# Heavy and light chains on a copper-transporting P-type ATPase domain

Let's start with the surface. The target is a small piece of a copper-transporting P-type ATPase, a protein that spends ATP to move copper across membranes. Our antibody covers one face of it: a strand edge, a second strand beside it, a loop rich in glycine and proline, and the end of a helix next to that loop. The heavy chain takes the strands and much of the loop, while the light chain takes the helix end and the rest of the loop.

One caution: every structure and every outcome here is computed by a model, and no assay has measured any of it. Whether any of these designs really binds is unknown.

Here are the sequences. Residues are numbered straight along each chain, not by an antibody scheme.

Target: MYTILMKHIDPVCGMVVKEETAKGTYEYKGTTYYFCSESCLNAFKADPEKYLKEGPMGHMPQEEK

Starting antibody, heavy then light: VH: QVQLVQSGAEVKKPGSSVKVSCKASGGSVDSFAVSWVRQAPGQGLEWMGWILSAFDITNYAQKFQGRVIITADESSNTAYMELNSLKSEDTAVYYCAKNILIYDYSSERIYAIWFDIWGQGTMVTVSS VL: DIVLTQTPLSLPVSLGDQASISCRSSQSLVDSNGRTFLHWYLQKPGQSPKLLIYKVSNRASGVPDRFSGSGSGTDFTLKISRVEAEDLGVYFCSQSLHNTNPTFGAGTKLELK

In the starting model, heavy F55 lies on the target's K7, I9 and V16. Heavy L101 sits on I9 and pairs backbone to backbone with G14. Heavy I100, I102 and W114 meet the loop at P56, and light Y54 covers M57. I'll call the best design so far the template, and each new design is a set of substitutions made on it.

## The strand edge

The first design carries heavy F55I and heavy L101V, which changes both of the strand contacts I just described. The binder bearing this pair is predicted to stick to the target far worse than the template, so the template stays as it is. The model can't place the altered interface with confidence, so there are no new contacts to read. Both new side chains are smaller, and lost greasy bulk is a plausible reason, though we can't say which substitution matters more.

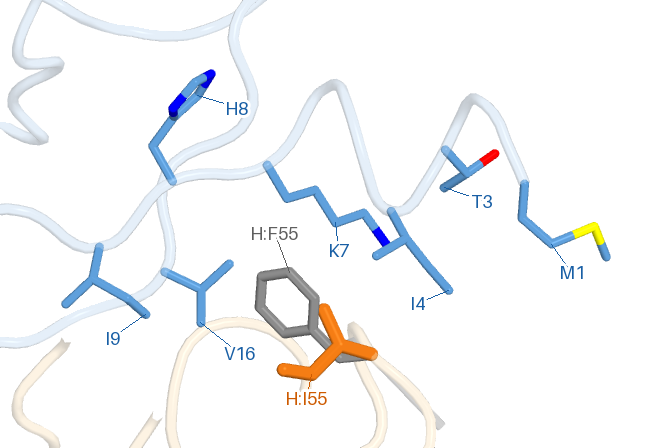
Heavy F55I, with the old side chain in gray, the new one in orange and target residues including K7, I9 and V16 in blue. The close-ups each come from a single predicted structure, whose polar contacts are dashed; the text counts only contacts that most of the models share.

Next come heavy S31R and heavy W114Q. S31 pairs with the target's V16 through backbone alone, and W114 rests on P56. This variant is a keeper: it is predicted to bind better, and both substitutions go into the template. R31 keeps the backbone pairing, lies against M15 and C36, and adds a side-chain hydrogen bond to the backbone of V16. Q114 hardly meets P56 at all. The longer, polar arginine probably helps, but the two changes arrive together.

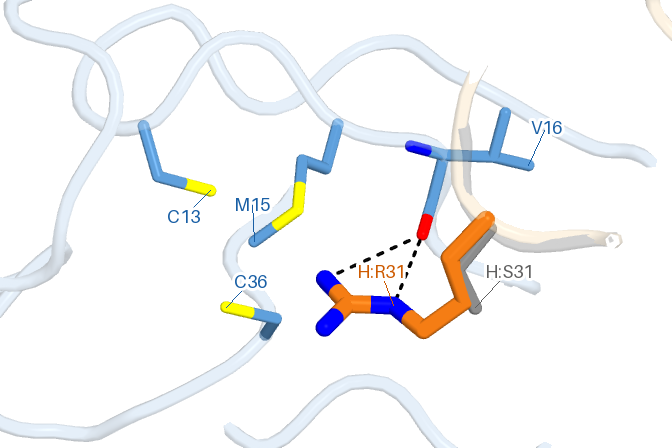
Heavy S31R beside the target's M15, V16 and C36.

Now heavy F55L with heavy I102N. In this template F55 covers K7 and V16, and I102 sits on P56. For this variant the predicted affinity shows a large loss, and neither change is carried forward. L55 touches I4 and K7 but leaves V16, while N102 still rests on P56. Leucine is smaller than phenylalanine and not aromatic, so it may simply cover the strand less well. The polar N102 could also share the blame.

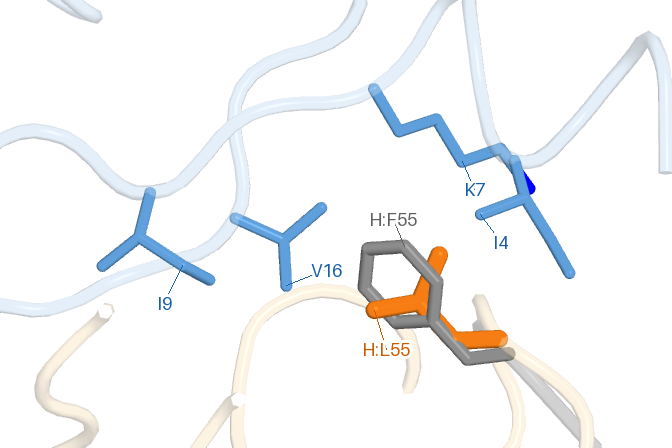
Heavy F55L near the target's I4, K7, I9 and V16.

## The proline loop and the second strand

This design has three substitutions: heavy I100T, heavy Y103W and light N33Y. I100 sits on P56 and G58, Y103 sits on I9, and light N33 has no steady contact with the target. Basically, the trio pushes predicted binding upward, and all three join the template. T100 and W103 keep the contacts of the residues they replace, and light Y33 gains nothing steady. The visible gains are in the neighbors: the side chains of heavy K98 and Q114 now hydrogen-bond to the backbone of G58 and P56, and light K55 packs against G55. Those polar contacts may explain the gain, but nothing here tells us which substitution brings them.

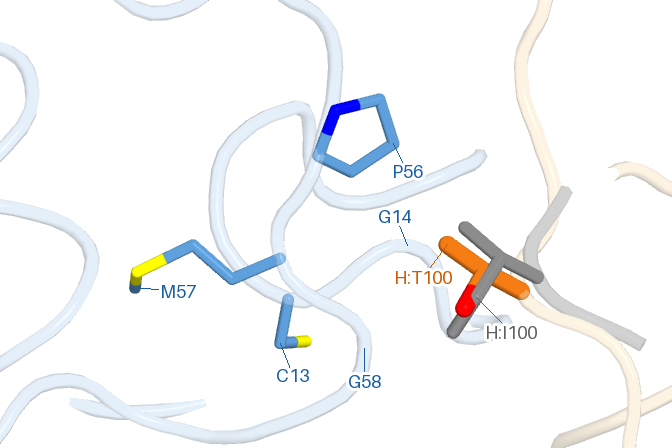
Heavy I100T at the target's loop, with P56, M57 and G58.

The next design combines heavy R31S, heavy Y105F and light R35K. R31 makes the M15, C36 and V16 contacts we just saw, Y105 packs on T31 and Y33, and light R35 lies on K53. There is reason to expect, from the model, that this set makes binding neither stronger nor weaker, so the template stands. S31 keeps only the backbone pairing, F105 holds both of its strand contacts, and light K35 just grazes L52. Light N58 picks up E54, while light K55 loses a hydrogen bond to the backbone of P56. Phenylalanine keeps the aromatic ring, which may be what counts at 105.

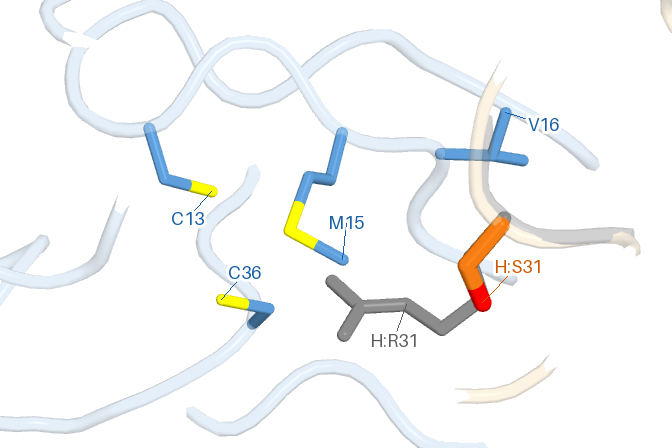
Heavy R31S, shown with the target's M15, V16 and C36.

R31S comes back in the next design, now with heavy Q114A and light F37L. Q114 hydrogen-bonds to the backbone of P56 through its side chain, and light F37 has no steady target contact. The binder bearing these three is predicted to hold the target far worse than the template, and the set is dropped. S31 again keeps its backbone pairing, but A114 touches nothing steadily, and neither does light L37. K98 loses G58, T100 loses P56 and light K55 loses G55, despite a few new contacts elsewhere. Alanine has no polar side-chain group to replace glutamine's hydrogen bond, which is a likely part of the loss. Light F37L can't be ruled out.

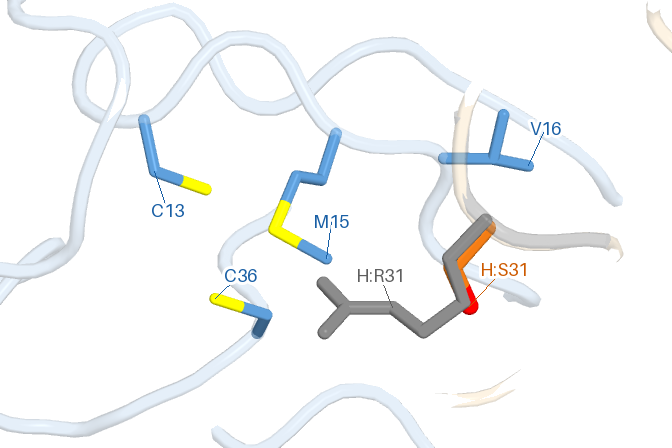
Heavy R31S again, at the target's M15, V16 and C36.

Then we have heavy I102L, heavy Y105P and heavy R109E. I102 rests on P56, Y105 spans T31 and Y33, and R109 has no steady contact with the target. This variant is a keeper, predicted to bind better, so all three enter the template. L102 stays on P56, P105 keeps only T31, and E109 touches nothing steadily. Meanwhile W103 extends from I9 onto T31 and Y33. Perhaps the smaller proline leaves space for that large aromatic ring, but the credit belongs to the set.

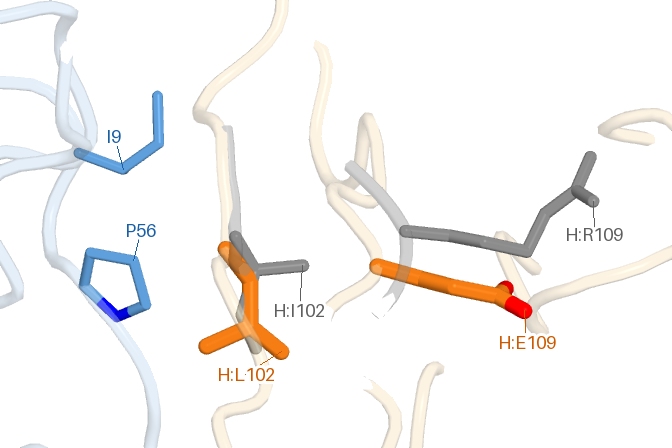
Heavy I102L and heavy R109E, with the target's I9 and P56.

## From M15 to the helix end

Here the substitutions are heavy F32L, heavy K98Q and light Y54Q. F32 only skims M15 and V16. K98 packs on M15 and hydrogen-bonds to the backbone of G58, and light Y54 covers M57. The predicted affinity takes a large loss, and the template is unchanged. L32 and Q98 make only slight contact with M15, and the bond to G58 is gone. Light Q54 does well on paper: it still packs on M57 and adds a hydrogen bond to its backbone. Glutamine is shorter than lysine and carries no charge, so the loss of reach at 98 is a reasonable suspect.

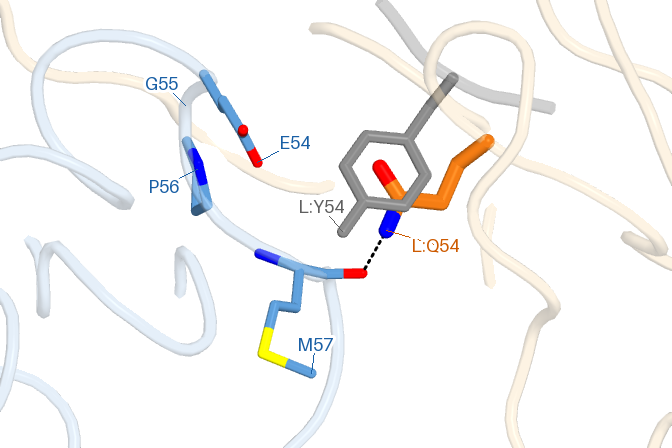
Light Y54Q beside the target's M57 and its loop neighbors G55 and P56.

The next design carries heavy D56I, heavy L101F and heavy W103Y. D56 has no steady target contact, L101 sits on I9 and pairs with G14, and W103 covers I9, T31 and Y33. Basically, this set pushes predicted binding sharply downward, and none of it is kept. I56 still touches nothing steadily, and F101 holds on to both I9 and G14. Y103, however, retreats to I9 alone. Tyrosine is smaller than tryptophan, so lost coverage of the second strand may contribute.

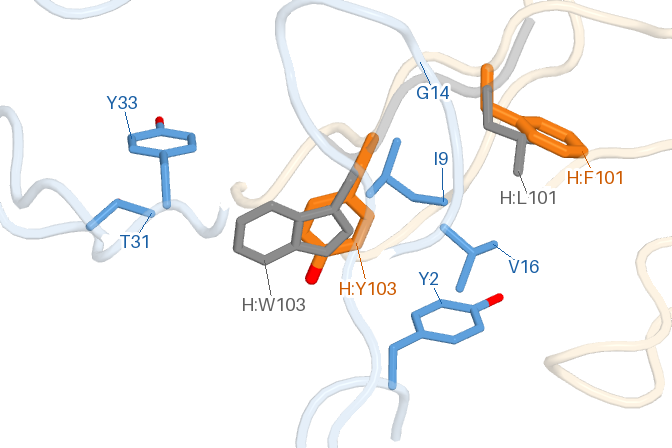
Heavy L101F and heavy W103Y near the target's I9, G14, T31 and Y33.

Now heavy F32W with light Y54F. F32 barely reaches M15 and V16, and light Y54 sits on M57. There is reason to expect weaker binding from this pair, by the model's account, and the template holds. Yet W32 packs properly on M15, light F54 stays on M57, and light K55 gains a hydrogen bond to the backbone of P56. The contacts don't explain the drop, and I'd leave it there.

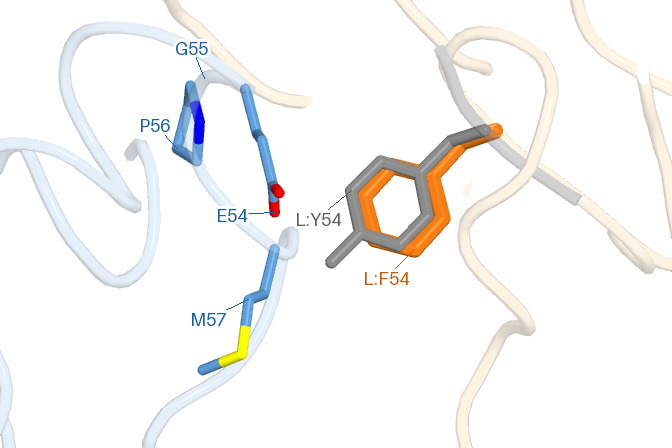
Light Y54F at the target's M57, with E54, G55 and P56 nearby.

Two light-chain substitutions next: R35V and S61T. R35 lies on the target's K53, and S61 rests on H59. The binder bearing them is predicted to stick to the target worse than the template, so neither goes forward. V35 touches both K53 and E54, T61 hydrogen-bonds to H59, and light K55 adds hydrogen bonds to the backbone of G55 and P56. So the contacts look fuller, not poorer. One possible reason is charge: valine gives up arginine's positive charge close to the acidic E54.

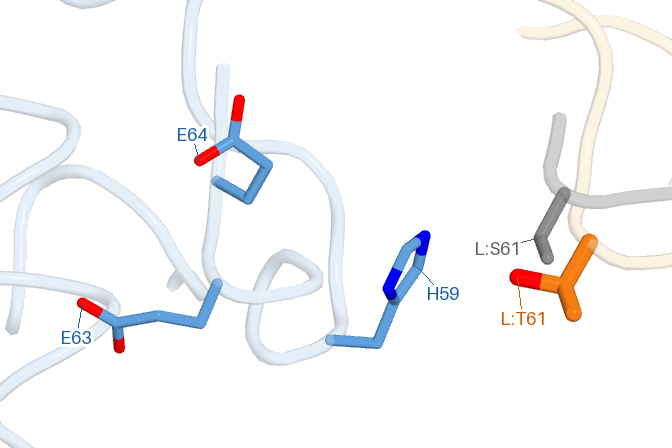
Light S61T near the target's H59, E63 and E64.

This design brings heavy R31K, heavy T100R and light Y33I. R31 has its usual contacts with M15, C36 and V16, T100 sits on P56 and G58, and light Y33 brushes E49, L52 and K53. The variant is a drop, predicted to bind far worse. K31 keeps the backbone pairing and packs on V16, but leaves M15 and C36. R100 gains plenty, with hydrogen bonds to the backbone of P56 and M57, while light I33 loses its light touch on the helix. Around R100, L102 and Q114 lose P56, and light Y54 loses M57. Arginine is much larger than threonine, so it may be crowding its neighbors off the loop.

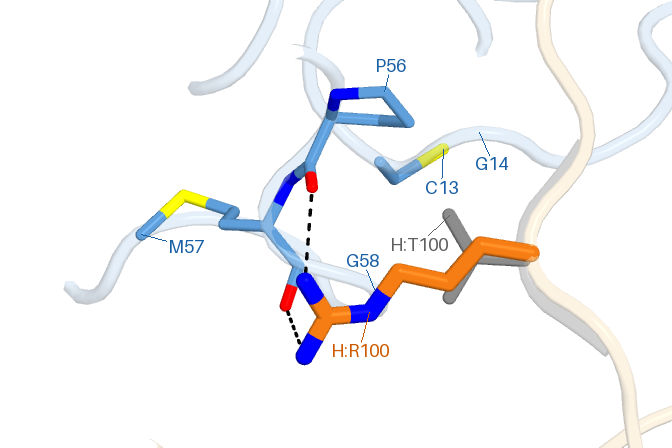
Heavy T100R at the target's P56, M57 and G58.

## L101 and its neighbors

Next we have heavy L101W, light N58S and light S61D. L101 is on I9 and paired with G14, light N58 packs on E54, and light S61 packs on H59. The predicted affinity shows a large loss, and the template stays. The model gives no trustworthy placement for any of the three new residues, so we can't compare contacts. Tryptophan is far bulkier than leucine and may not fit at 101, though the light-chain changes could matter too.

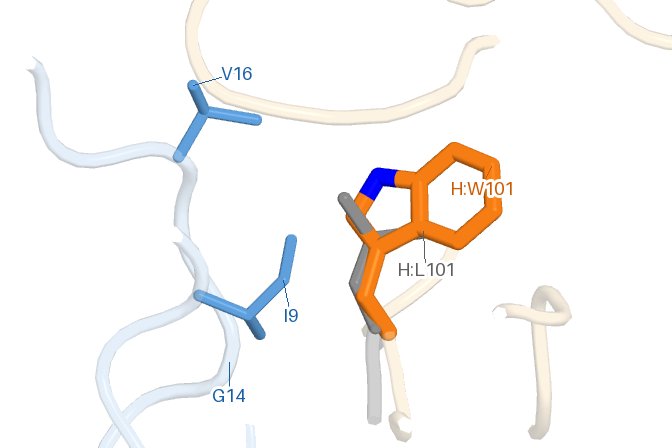
Heavy L101W, with the target's I9, G14 and V16.

Here are heavy R31F, heavy L101F and light S61T. The old residues hold M15, C36 and V16, then I9 and G14, then H59. Basically, the trio pushes predicted binding far downward, and it is set aside. F31 keeps the backbone pairing and packs on V16. F101 keeps its pairing and spreads from I9 onto V16, and light T61 both packs on and hydrogen-bonds to H59. But heavy F55 loses K7, so the extra bulk may be disturbing the strand contacts.

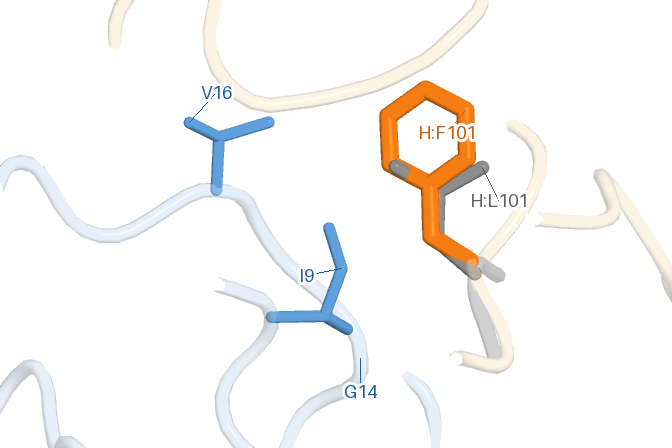
Heavy L101F against the target's I9, G14 and V16.

The next set is heavy L101P, heavy W103Y and light Y33D. L101 contributes packing and the backbone pairing with G14, W103 spans I9, T31 and Y33, and light Y33 brushes the helix. There is reason to expect much weaker binding here, according to the model, and nothing is carried forward. P101 touches I9 and G14 but loses the backbone hydrogen bond, Y103 shrinks back to I9, and light D33 has no steady contact. R31 and K98 both come off M15. Proline's backbone is poorly suited to strand-like pairing, which probably hurts, although it has company.

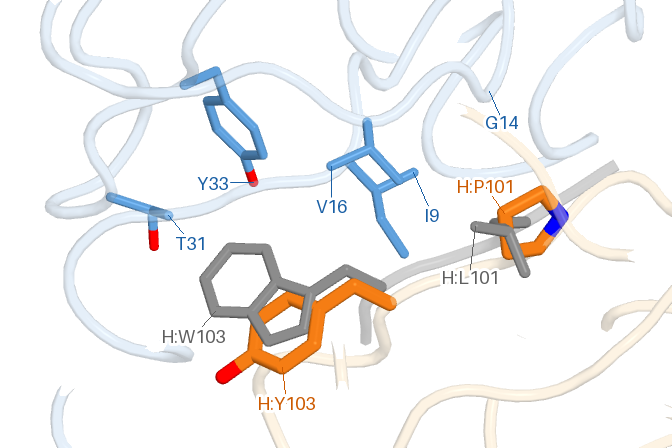
Heavy L101P and heavy W103Y near the target's I9, G14, T31 and Y33.

Now heavy W103Q with heavy P105M. W103 covers I9, T31 and Y33, and P105 rests on T31. The binder bearing this pair is predicted to stick to the target about as well as the template, so the template is kept. Q103 packs on I9 and hydrogen-bonds to its backbone, while M105 lies on T31 and Y33. The greasy methionine may make up for the coverage that tryptophan gives away.

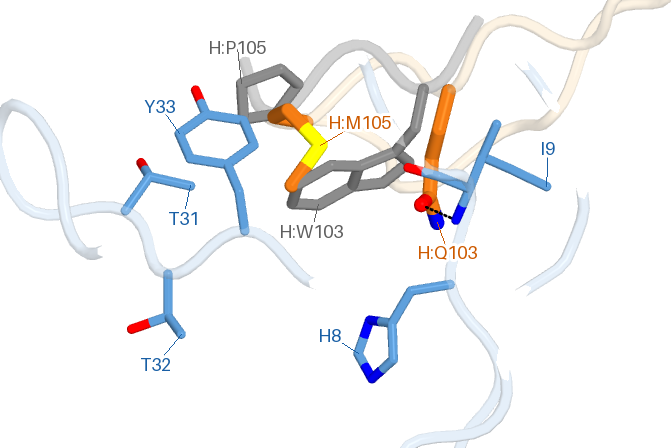
Heavy W103Q and heavy P105M beside the target's I9, T31 and Y33.

This one has heavy R31W, heavy A54G and heavy I113M. R31 is on M15, C36 and V16, A54 packs on V16 and makes a backbone hydrogen bond to K7, and I113 sits on P56. It's a drop, with predicted binding far worse. W31 keeps M15 and the backbone pairing, but loses C36 and the side-chain hydrogen bond. G54 keeps K7 but no longer packs on V16, and M113 stays on P56. Glycine has no side chain to cover V16, which is one plausible cost among three changes.

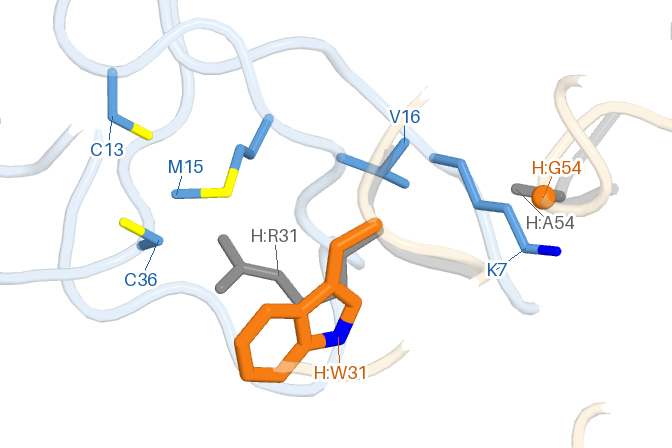
Heavy R31W and heavy A54G around the target's K7, M15, V16 and C36.

Next, heavy R31S, heavy I113T and heavy Q114Y. R31 makes its familiar contacts, I113 sits on P56, and Q114 hydrogen-bonds to the backbone of P56. The predicted affinity takes a large loss, and the template is untouched. S31 is back to backbone pairing alone, and T113 has no steady contact. Y114 hydrogen-bonds to the backbone of P56, M57 and G58, so more hydrogen bonds don't rescue this design. Threonine is smaller and more polar than isoleucine, and the lost packing on P56 may be part of the story.

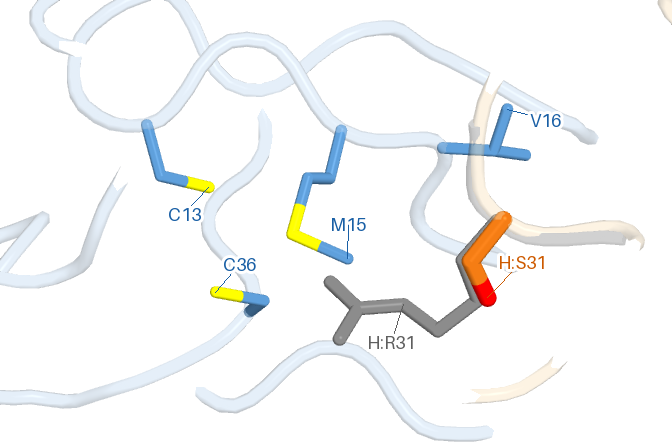
Heavy R31S once more, with the target's M15, V16 and C36.

That leaves the template from the I102L, Y105P and R109E step as the best design overall, and it is predicted to bind far better than the starting antibody. It carries heavy S31R, I100T, I102L, Y103W, Y105P, R109E and W114Q, plus light N33Y.

Best design, heavy then light: VH: QVQLVQSGAEVKKPGSSVKVSCKASGGSVDRFAVSWVRQAPGQGLEWMGWILSAFDITNYAQKFQGRVIITADESSNTAYMELNSLKSEDTAVYYCAKNTLLWDPSSEEIYAIQFDIWGQGTMVTVSS VL: DIVLTQTPLSLPVSLGDQASISCRSSQSLVDSYGRTFLHWYLQKPGQSPKLLIYKVSNRASGVPDRFSGSGSGTDFTLKISRVEAEDLGVYFCSQSLHNTNPTFGAGTKLELK

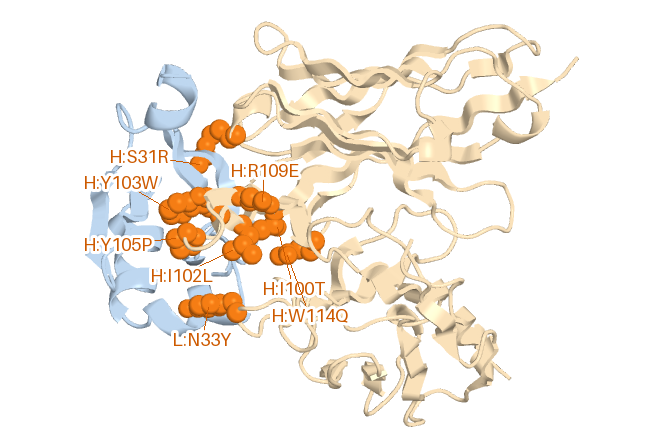
The whole complex, target in pale blue and binder in pale orange, with the side chains that differ from the start as orange spheres.

## What this target wants from a binder

So what do the predictions favor? On the strand edge, they favor a large aromatic at heavy 55, over K7, I9 and V16; both smaller replacements come with large losses, always in company. At heavy 101 they favor leucine, medium-sized and greasy, with its backbone paired to G14. Valine, phenylalanine, tryptophan and proline all sit in designs that fall far behind, so avoid changing its size or breaking that pairing.

At heavy 31, arginine is the favored choice, reaching M15, C36 and the backbone of V16. Hold that loosely, because serine reaches parity in one combination and falls far behind in two others.

The second strand wants coverage, and it is more forgiving about how it gets it. Tryptophan at 103 beside proline at 105 does well, but glutamine beside methionine matches it. Tyrosine at 103 appears only in designs with large losses.

For the loop, the predictions favor greasy contact with P56 from heavy 102 and 113, a small residue at 100, and side chains at 98 and 114 that can hydrogen-bond to the loop's backbone. Lysine and glutamine fill those last two roles. Be wary of bulky arginine at 100, and of alanine or tyrosine at 114.

On the light chain, keep tyrosine at 54 over M57, a positive charge at 35 near the helix end, and serine at 61 by H59. The evidence there is thinner, since every change was tested alongside others. And adding contacts is no guarantee: several designs gain them and are still predicted to bind worse.